# Mutating a minibinder against a DUF2894 domain-containing protein

The target is a DUF2894 domain-containing protein from Lysobacter pythonis.

Target sequence: MAVDPPGPTSQLLAALRGEMVRKVERTGNPRKAGKARTVALGHDRQALRNELTEIARQADLADEGSQRMARRRMVRAMLLWEFGPELREHAEWRPMLEAITQALEGSPLHLAAFSLLIDKLRKQD

Starting binder sequence: SLEELIEELELLIEYLEDLIEEFSEIKEQIDKRIEEIRSSDGGDSPLNKLYILVLRAAKRFIDKSIEAFKRAIEILEEEKEEEEEELEEEE

Predicted structure:
Amino acid sequence: MAVDPPGPTSQLLAALRGEMVRKVERTGNPRKAGKARTVALGHDRQALRNELTEIARQADLADEGSQRMARRRMVRAMLLWEFGPELREHAEWRPMLEAITQALEGSPLHLAAFSLLIDKLRKQD
Amino acid sequence: SLEELIEELELLIEYLEDLIEEFSEIKEQIDKRIEEIRSSDGGDSPLNKLYILVLRAAKRFIDKSIEAFKRAIEILEEEKEEEEEELEEEE
Repeated sequence: MAVDPPGPTSQLLAALRGEMVRKVERTGNPRKAGKARTVALGHDRQALRNELTEIARQADLADEGSQRMARRRMVRAMLLWEFGPELREHAEWRPMLEAITQALEGSPLHLAAFSLLIDKLRKQD
Repeated sequence: SLEELIEELELLIEYLEDLIEEFSEIKEQIDKRIEEIRSSDGGDSPLNKLYILVLRAAKRFIDKSIEAFKRAIEILEEEKEEEEEELEEEE
């Protein structure tokens, strides 16, 4: 099926208009600007480590699907830790999470980094 | 009306320019975080190594988003110019 797309400007305007309205609703209060995208400096790293440890302990090392889920959950935890939980409200959140996870899974060296971290976290007593 | 369309195009262009600036600031945050991790004691830990890899992948995603926003601006600027020419002909 090959129908010429509707005018790209009209589709783009509609999509961007929706994004602009959502952003204004989030930042329209007196503190405009959703400032305070806090740099993660000073965050309690132990809390992140605890969350990653729970993910590692729940992973089934014999099941590739379980390992893929663990990797995605670890990427998710790190992104939310760095940029704040408000990141989940962004319309592109899930595409971003998936794109980052897939990019890392495309390299054996990066897959080994996940495995090494999982092993280390599971061994802590 | 053409005037309303031109104004809408201007607003969308400004919105995209604001997004590019915001995303550029996030890229700077990522670069600073990576530098902080690399210069810290324990920067080679498995957690910090993976964290840096995640941040680098995030930066690449943001770069692609900025490129897409710039392309959208080019399209919108061309459309705005065409509508401005039509408006001048209607006077």

Every structure and binding change described here is a computational prediction, not an observation.

## Trial 1: Y15L

Problem: What verdict would you give Y15L, in the binder's first helix, for predicted binding?

Solution: Neutral; predicted binding is about flat. Tyr15 lies against the target's Glu19 and Met20, while the smaller leucine keeps only Met20. The binder's Leu9, Leu12 and Glu79 also lose their packing, apparently at little cost. The starting design remains the incumbent, the best so far.

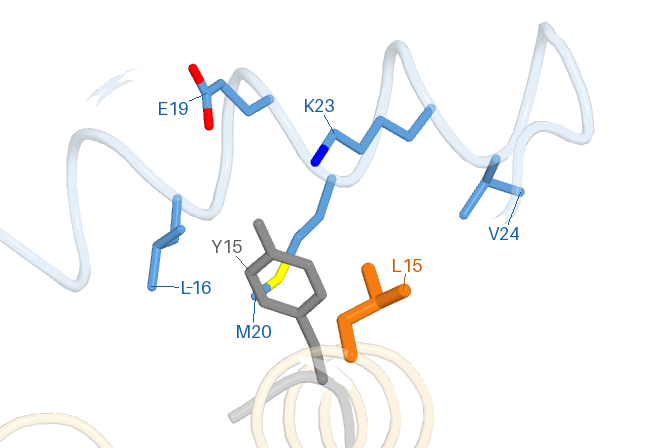
Y15L beside target Glu19 and Met20, with the old side chain gray, the new one orange and target residues blue. These views use one predicted model apiece and draw its polar contacts as dashes; some don't hold up in repeat predictions, and the text doesn't count them.

## Trial 2: Y15K

Problem: In which direction does Y15K push predicted binding?

Solution: Nowhere; it stays roughly put. Lysine keeps the target's Met20 and trades Glu19 for Leu16, so its long hydrocarbon stem may stand in for the ring. The binder's Phe69 gains the target's Leu12, while binder residues Leu9, Leu12 and Glu79 again lose contact. Tyr15 stays.

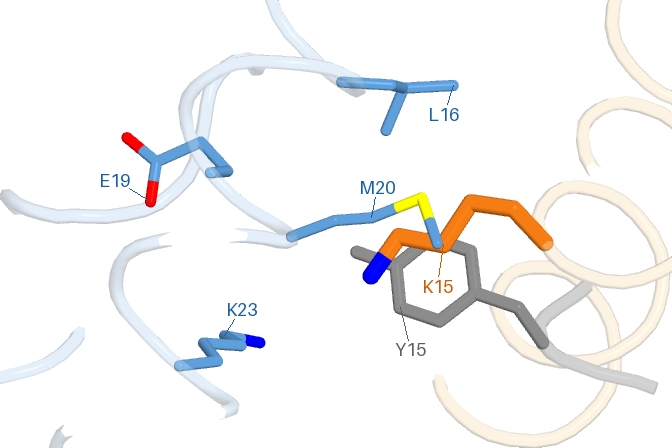
Y15K with target Leu16, Glu19, Met20 and Lys23.

## Trial 3: L19N

Problem: Would the L19N variant, changed in the first helix, be preferred over the incumbent for engaging the target?

Solution: Yes, it is predicted to bind better. Leu19 has no steady partner, whereas asparagine just grazes the target's His90. A small amide plausibly suits this polar neighbourhood better than a greasy side chain, though so faint a contact does not fully explain the gain. The binder's Leu9 and Glu79 lose their packing. L19N is carried forward into the new incumbent.

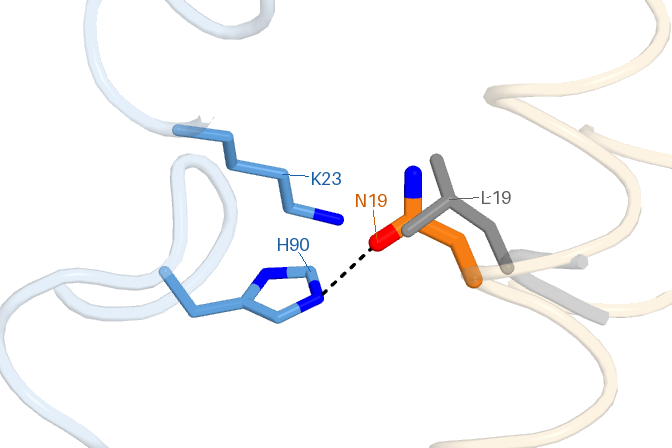
L19N with target Lys23 and His90.

## Trial 4: L12G

Problem: Might L12G, in the first helix, be expected to make binding poorer?

Solution: No; binding should be similar. In the incumbent, Leu12 only brushes the target's Met20, and glycine only brushes its Leu16, so there may be little packing to lose. Elsewhere, the binder's Glu8 meets the target's Leu13, and the target's Lys23 gains a hydrogen bond from Asn19 and a salt bridge from Glu22. Leu12 is retained.

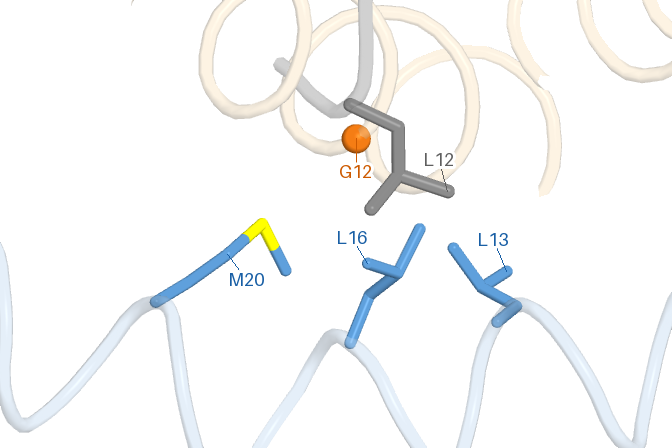
L12G with target Leu13, Leu16 and Met20.

## Trial 5: F61M

Problem: How would you judge F61M, in the second helix, for predicted binding?

Solution: Unfavourable; predicted binding goes down. Phe61 spreads across the target's Glu92, Pro95, Met96 and Ala99, but methionine holds only Ala99. The binder's Phe23 also loses Glu92. A flexible chain probably cannot cover this patch as a broad, rigid ring does. Phe61 stays.

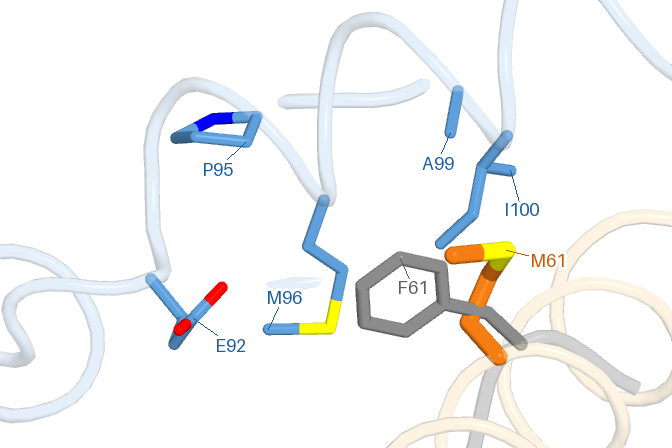
F61M with target Glu92, Pro95, Met96, Ala99 and Ile100.

## Trial 6: Y15F

Problem: Which way does Y15F move predicted binding?

Solution: Neither way, to any clear degree. Tyr15 now rests on the target's Leu16, Glu19 and Met20. Phenylalanine, lacking the hydroxyl, keeps these and adds Lys23, Ala33 and Gly34, while the binder's Phe69 picks up the target's Leu16. Wider contact brings no evident advantage, and the incumbent stands.

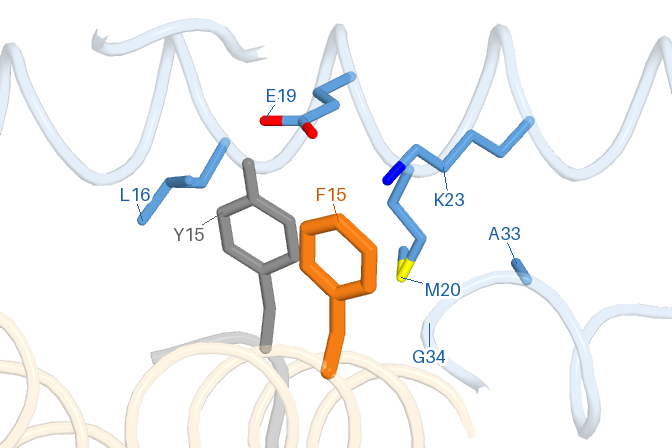
Y15F with target Leu16, Glu19, Met20, Lys23, Ala33 and Gly34.

## Trial 7: E8W

Problem: Would E8W, early in the first helix, be preferred over the incumbent?

Solution: No; neither is predicted to bind clearly better. Glu8 has no steady target contact in this incumbent, and tryptophan only skims the target's Arg17. A large ring presumably needs a surface to settle against before its size can help. Glu8 is kept.

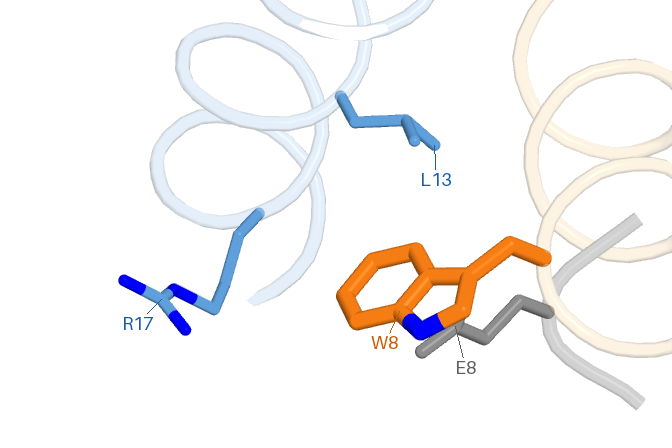
E8W with target Leu13 and Arg17.

## Trial 8: L50M

Problem: Should we expect poorer binding from L50M, in the second helix?

Solution: No; binding should be much the same. Leu50 nestles against the target's Met78 and Phe114, and the longer methionine also reaches Ala113 and Leu117. But the binder's Leu47 loses Leu117, so hydrophobic packing may simply be redistributed. Binder Glu22 gains a salt bridge to target Lys23, and binder Glu79 regains target Thr9. Leu50 stays.

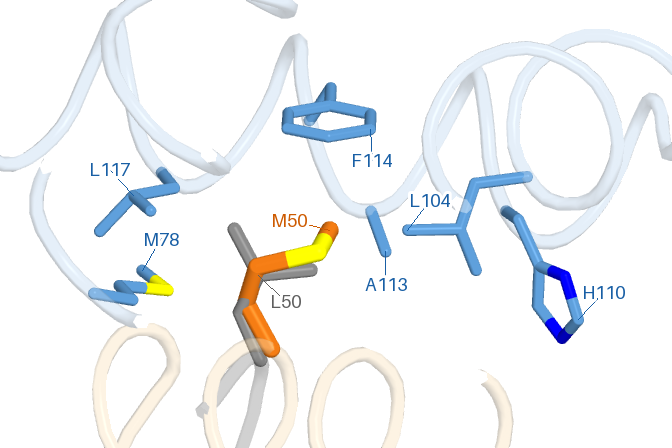
L50M with target Met78, Ala113, Phe114 and Leu117.

## Trial 9: A68R

Problem: What is your verdict on A68R, in the second helix, for predicted binding?

Solution: Favourable; predicted binding goes up. Ala68 makes no steady contact, whereas the long, positive arginine forms a salt bridge with the target's Glu92. The binder's Ser65 gains a hydrogen bond to the same glutamate, its Tyr15 meets the target's Ala33, and its Glu22 pairs with the target's Arg37. Satisfying the charge on Glu92 is a likely source of the gain. A68R joins L19N in the incumbent.

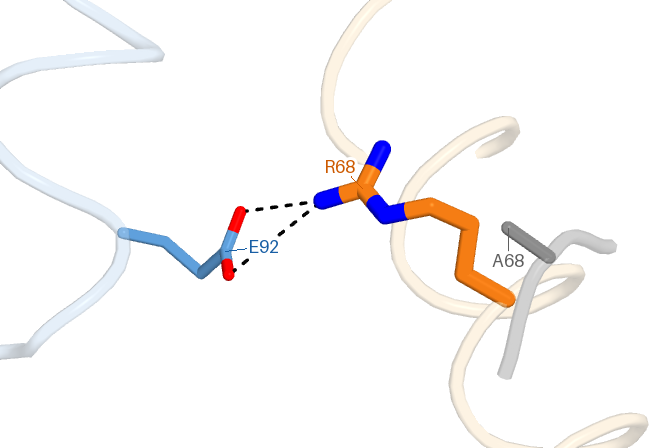
A68R with target Glu92.

## Trial 10: S1I

Problem: In which direction does S1I, at the binder's amino terminus, shift predicted binding?

Solution: Nowhere in particular. Neither serine nor isoleucine steadily touches the target, so the added hydrophobic bulk has no partner. The salt bridge from binder Glu22 to target Arg37 disappears, with no obvious link to the mutation. Ser1 remains.

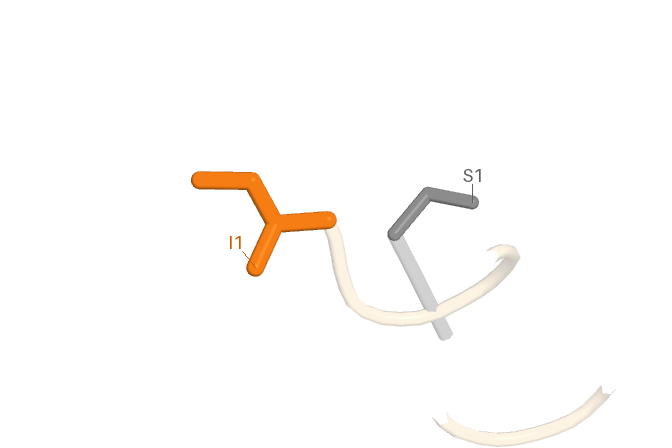
S1I, with no target residue close enough to be drawn.

## Trial 11: Y15L

Problem: With Asn19 and Arg68 in place, would Y15L be preferred over the incumbent?

Solution: No; the two are predicted to bind about equally. Tyr15 here leans on the target's Met20 and Ala33, while leucine moves to its Leu16. One nonpolar contact seems to serve about as well as another, and Tyr15 stays.

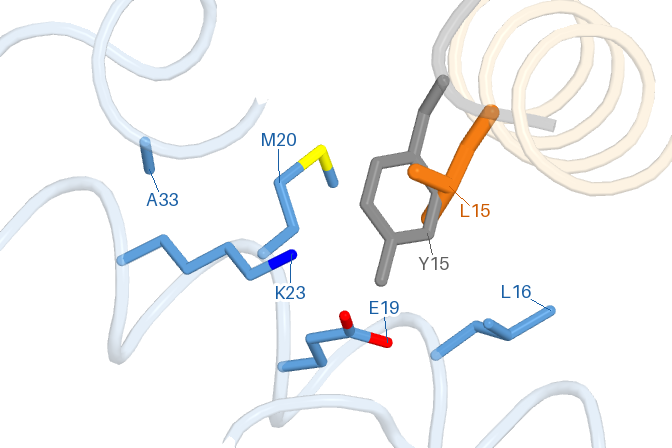
Y15L with target Leu16, Met20 and Ala33.

## Trial 12: Y15F

Problem: Might Y15F be expected to bind more poorly in this same background?

Solution: No; binding should be comparable. Phenylalanine keeps tyrosine's partners, the target's Met20 and Ala33, and adds Leu16, Glu19 and Gly34. The binder's Glu22 loses its salt bridge to Arg37. The hydroxyl again appears dispensable, but the incumbent is unchanged.

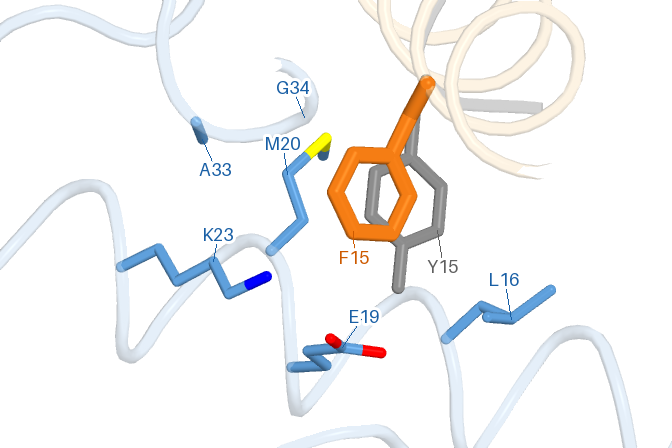
Y15F with target Leu16, Glu19, Met20, Ala33 and Gly34.

## Trial 13: E22K

Problem: What verdict does E22K, in the first helix, earn for predicted binding?

Solution: Neutral; predicted binding holds about level. Reversing the charge removes the salt bridge to the target's Arg37 and puts a positive group near its Lys23. The binder's Tyr15 also loses Ala33. The contacts suggest a penalty, but water may screen these charges. Glu22 is kept.

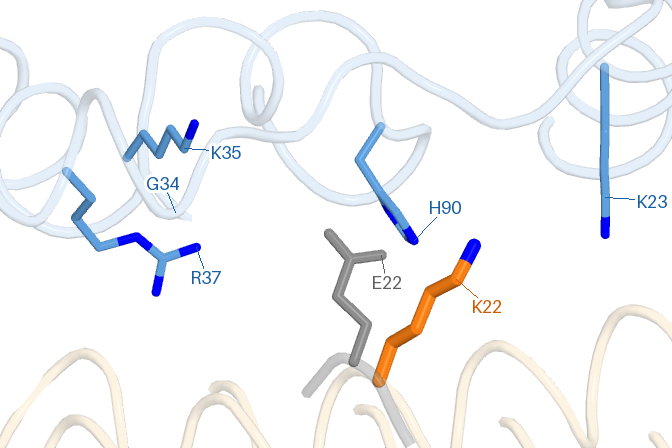
E22K with target Lys23, Arg37 and His90.

## Trial 14: F61L

Problem: Where does F61L, in the second helix, take predicted binding?

Solution: Downward. Leucine keeps the target's Met96 and Ala99 and adds Ile100, but gives up Glu92 and Pro95, as methionine did. Binder Leu55 gains target Glu82, while the binder loses Tyr15's packing on Ala33, Asn19's hydrogen bond to His90 and Glu22's salt bridge to Arg37. Hydrophobicity alone seems insufficient here; the ring's shape and reach probably matter. Phe61 stays.

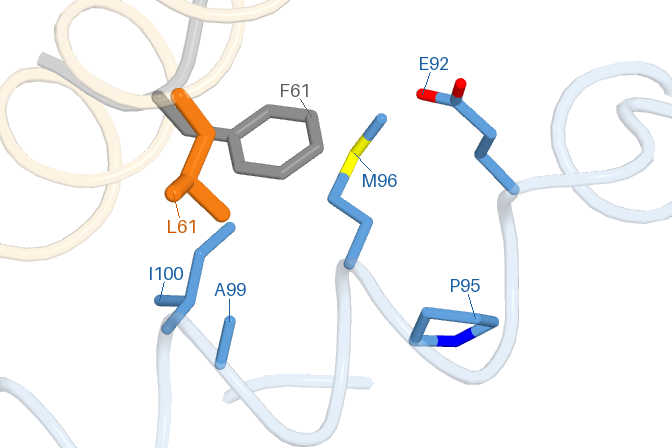
F61L with target Glu92, Pro95, Met96, Ala99 and Ile100.

## Trial 15: E22D

Problem: Would E22D be preferred over the incumbent for engaging the target?

Solution: No; neither has a clear predicted edge. Aspartate keeps the negative charge but is shorter, and the salt bridge to the target's Arg37 fades to a glancing contact. The binder's Tyr15 loses Ala33 too. As with lysine, the result suggests that this bridge contributes little. The incumbent stands.

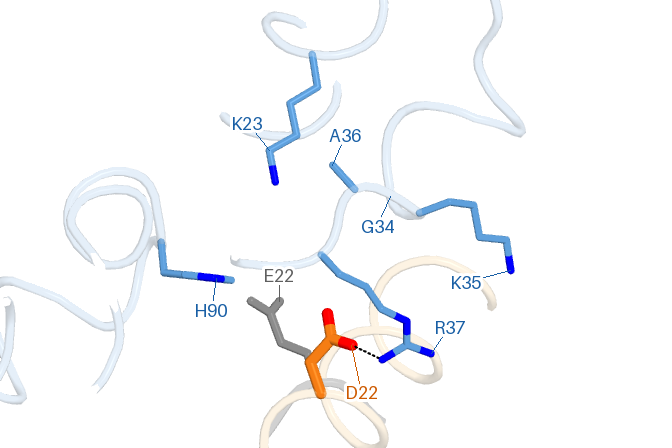
E22D with target Lys23, Arg37 and His90.

## Trial 16: E22L

Problem: Might E22L be expected to weaken binding?

Solution: No; binding should be similar. Uncharged leucine gives up the salt bridge and only brushes the target's Arg37 and His90, and the binder's Tyr15 again loses Ala33. In the second helix, Arg68 meets the target's Pro8, Ile75 meets its Leu13, and Glu79 forms a salt bridge with its Arg17. Position 22 seems tolerant of varied chemistry, and Glu22 remains.

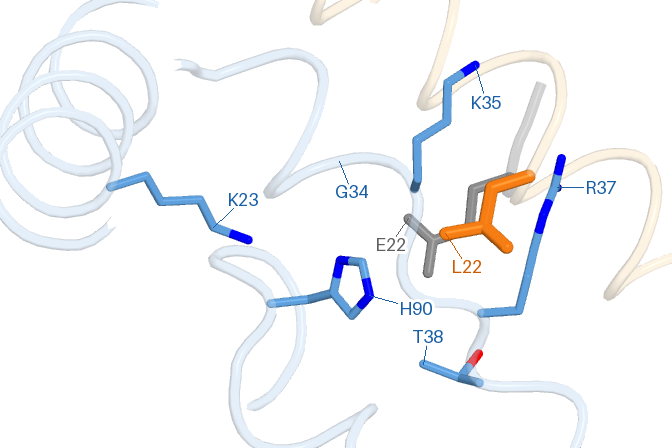
E22L with target Lys23, Arg37 and His90.

## The overall best design

Final binder sequence: SLEELIEELELLIEYLEDNIEEFSEIKEQIDKRIEEIRSSDGGDSPLNKLYILVLRAAKRFIDKSIERFKRAIEILEEEKEEEEEELEEEE

This design carries L19N and A68R. It is predicted to bind far better than the starting design, and its interface is modelled with confidence.

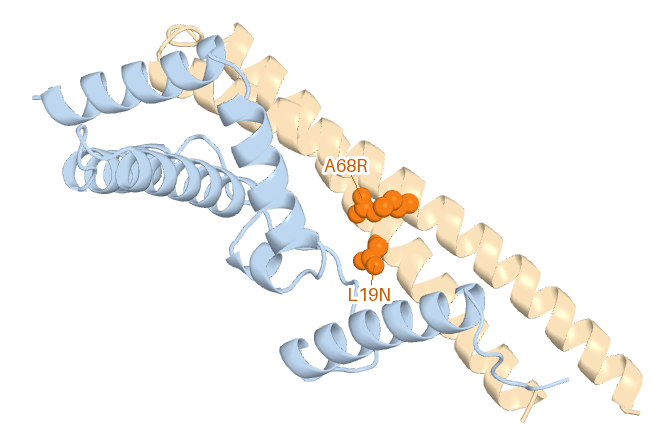
The final complex, with the target pale blue, the binder pale orange and the L19N and A68R side chains as orange spheres.

## What this target wants from a binder

The predictions favour a hydrophobic face on the binder's second helix. Pro46, Leu47, Leu50, Tyr51, Val54 and Ala57 cover target residues including Met78, Leu79, Ile100, Phe114 and Leu117. Nearby, the binder's Ile26, Ile30 and Leu55 pack against the target's Phe83, while Gln29, Arg33 and Tyr51 make polar bonds to its Glu82. Of these positions only 50 is tested, and it accepts methionine, so the others' importance is inferred from structure.

The clearest preferences cluster around the target's His90 through Ala99. The predictions favour phenylalanine at binder position 61, over Pro95 and Met96; a small polar asparagine at 19, hydrogen-bonded to His90; and a long, positive arginine at 68, paired with Glu92.

Binder positions 1, 8, 12, 15 and 22 tolerate the substitutions tried, with no clear predicted gain even where packing widens. The predictions argue against replacing the ring at 61 with methionine or leucine, and against leaving leucine at 19 or alanine at 68, where polar target partners are within reach.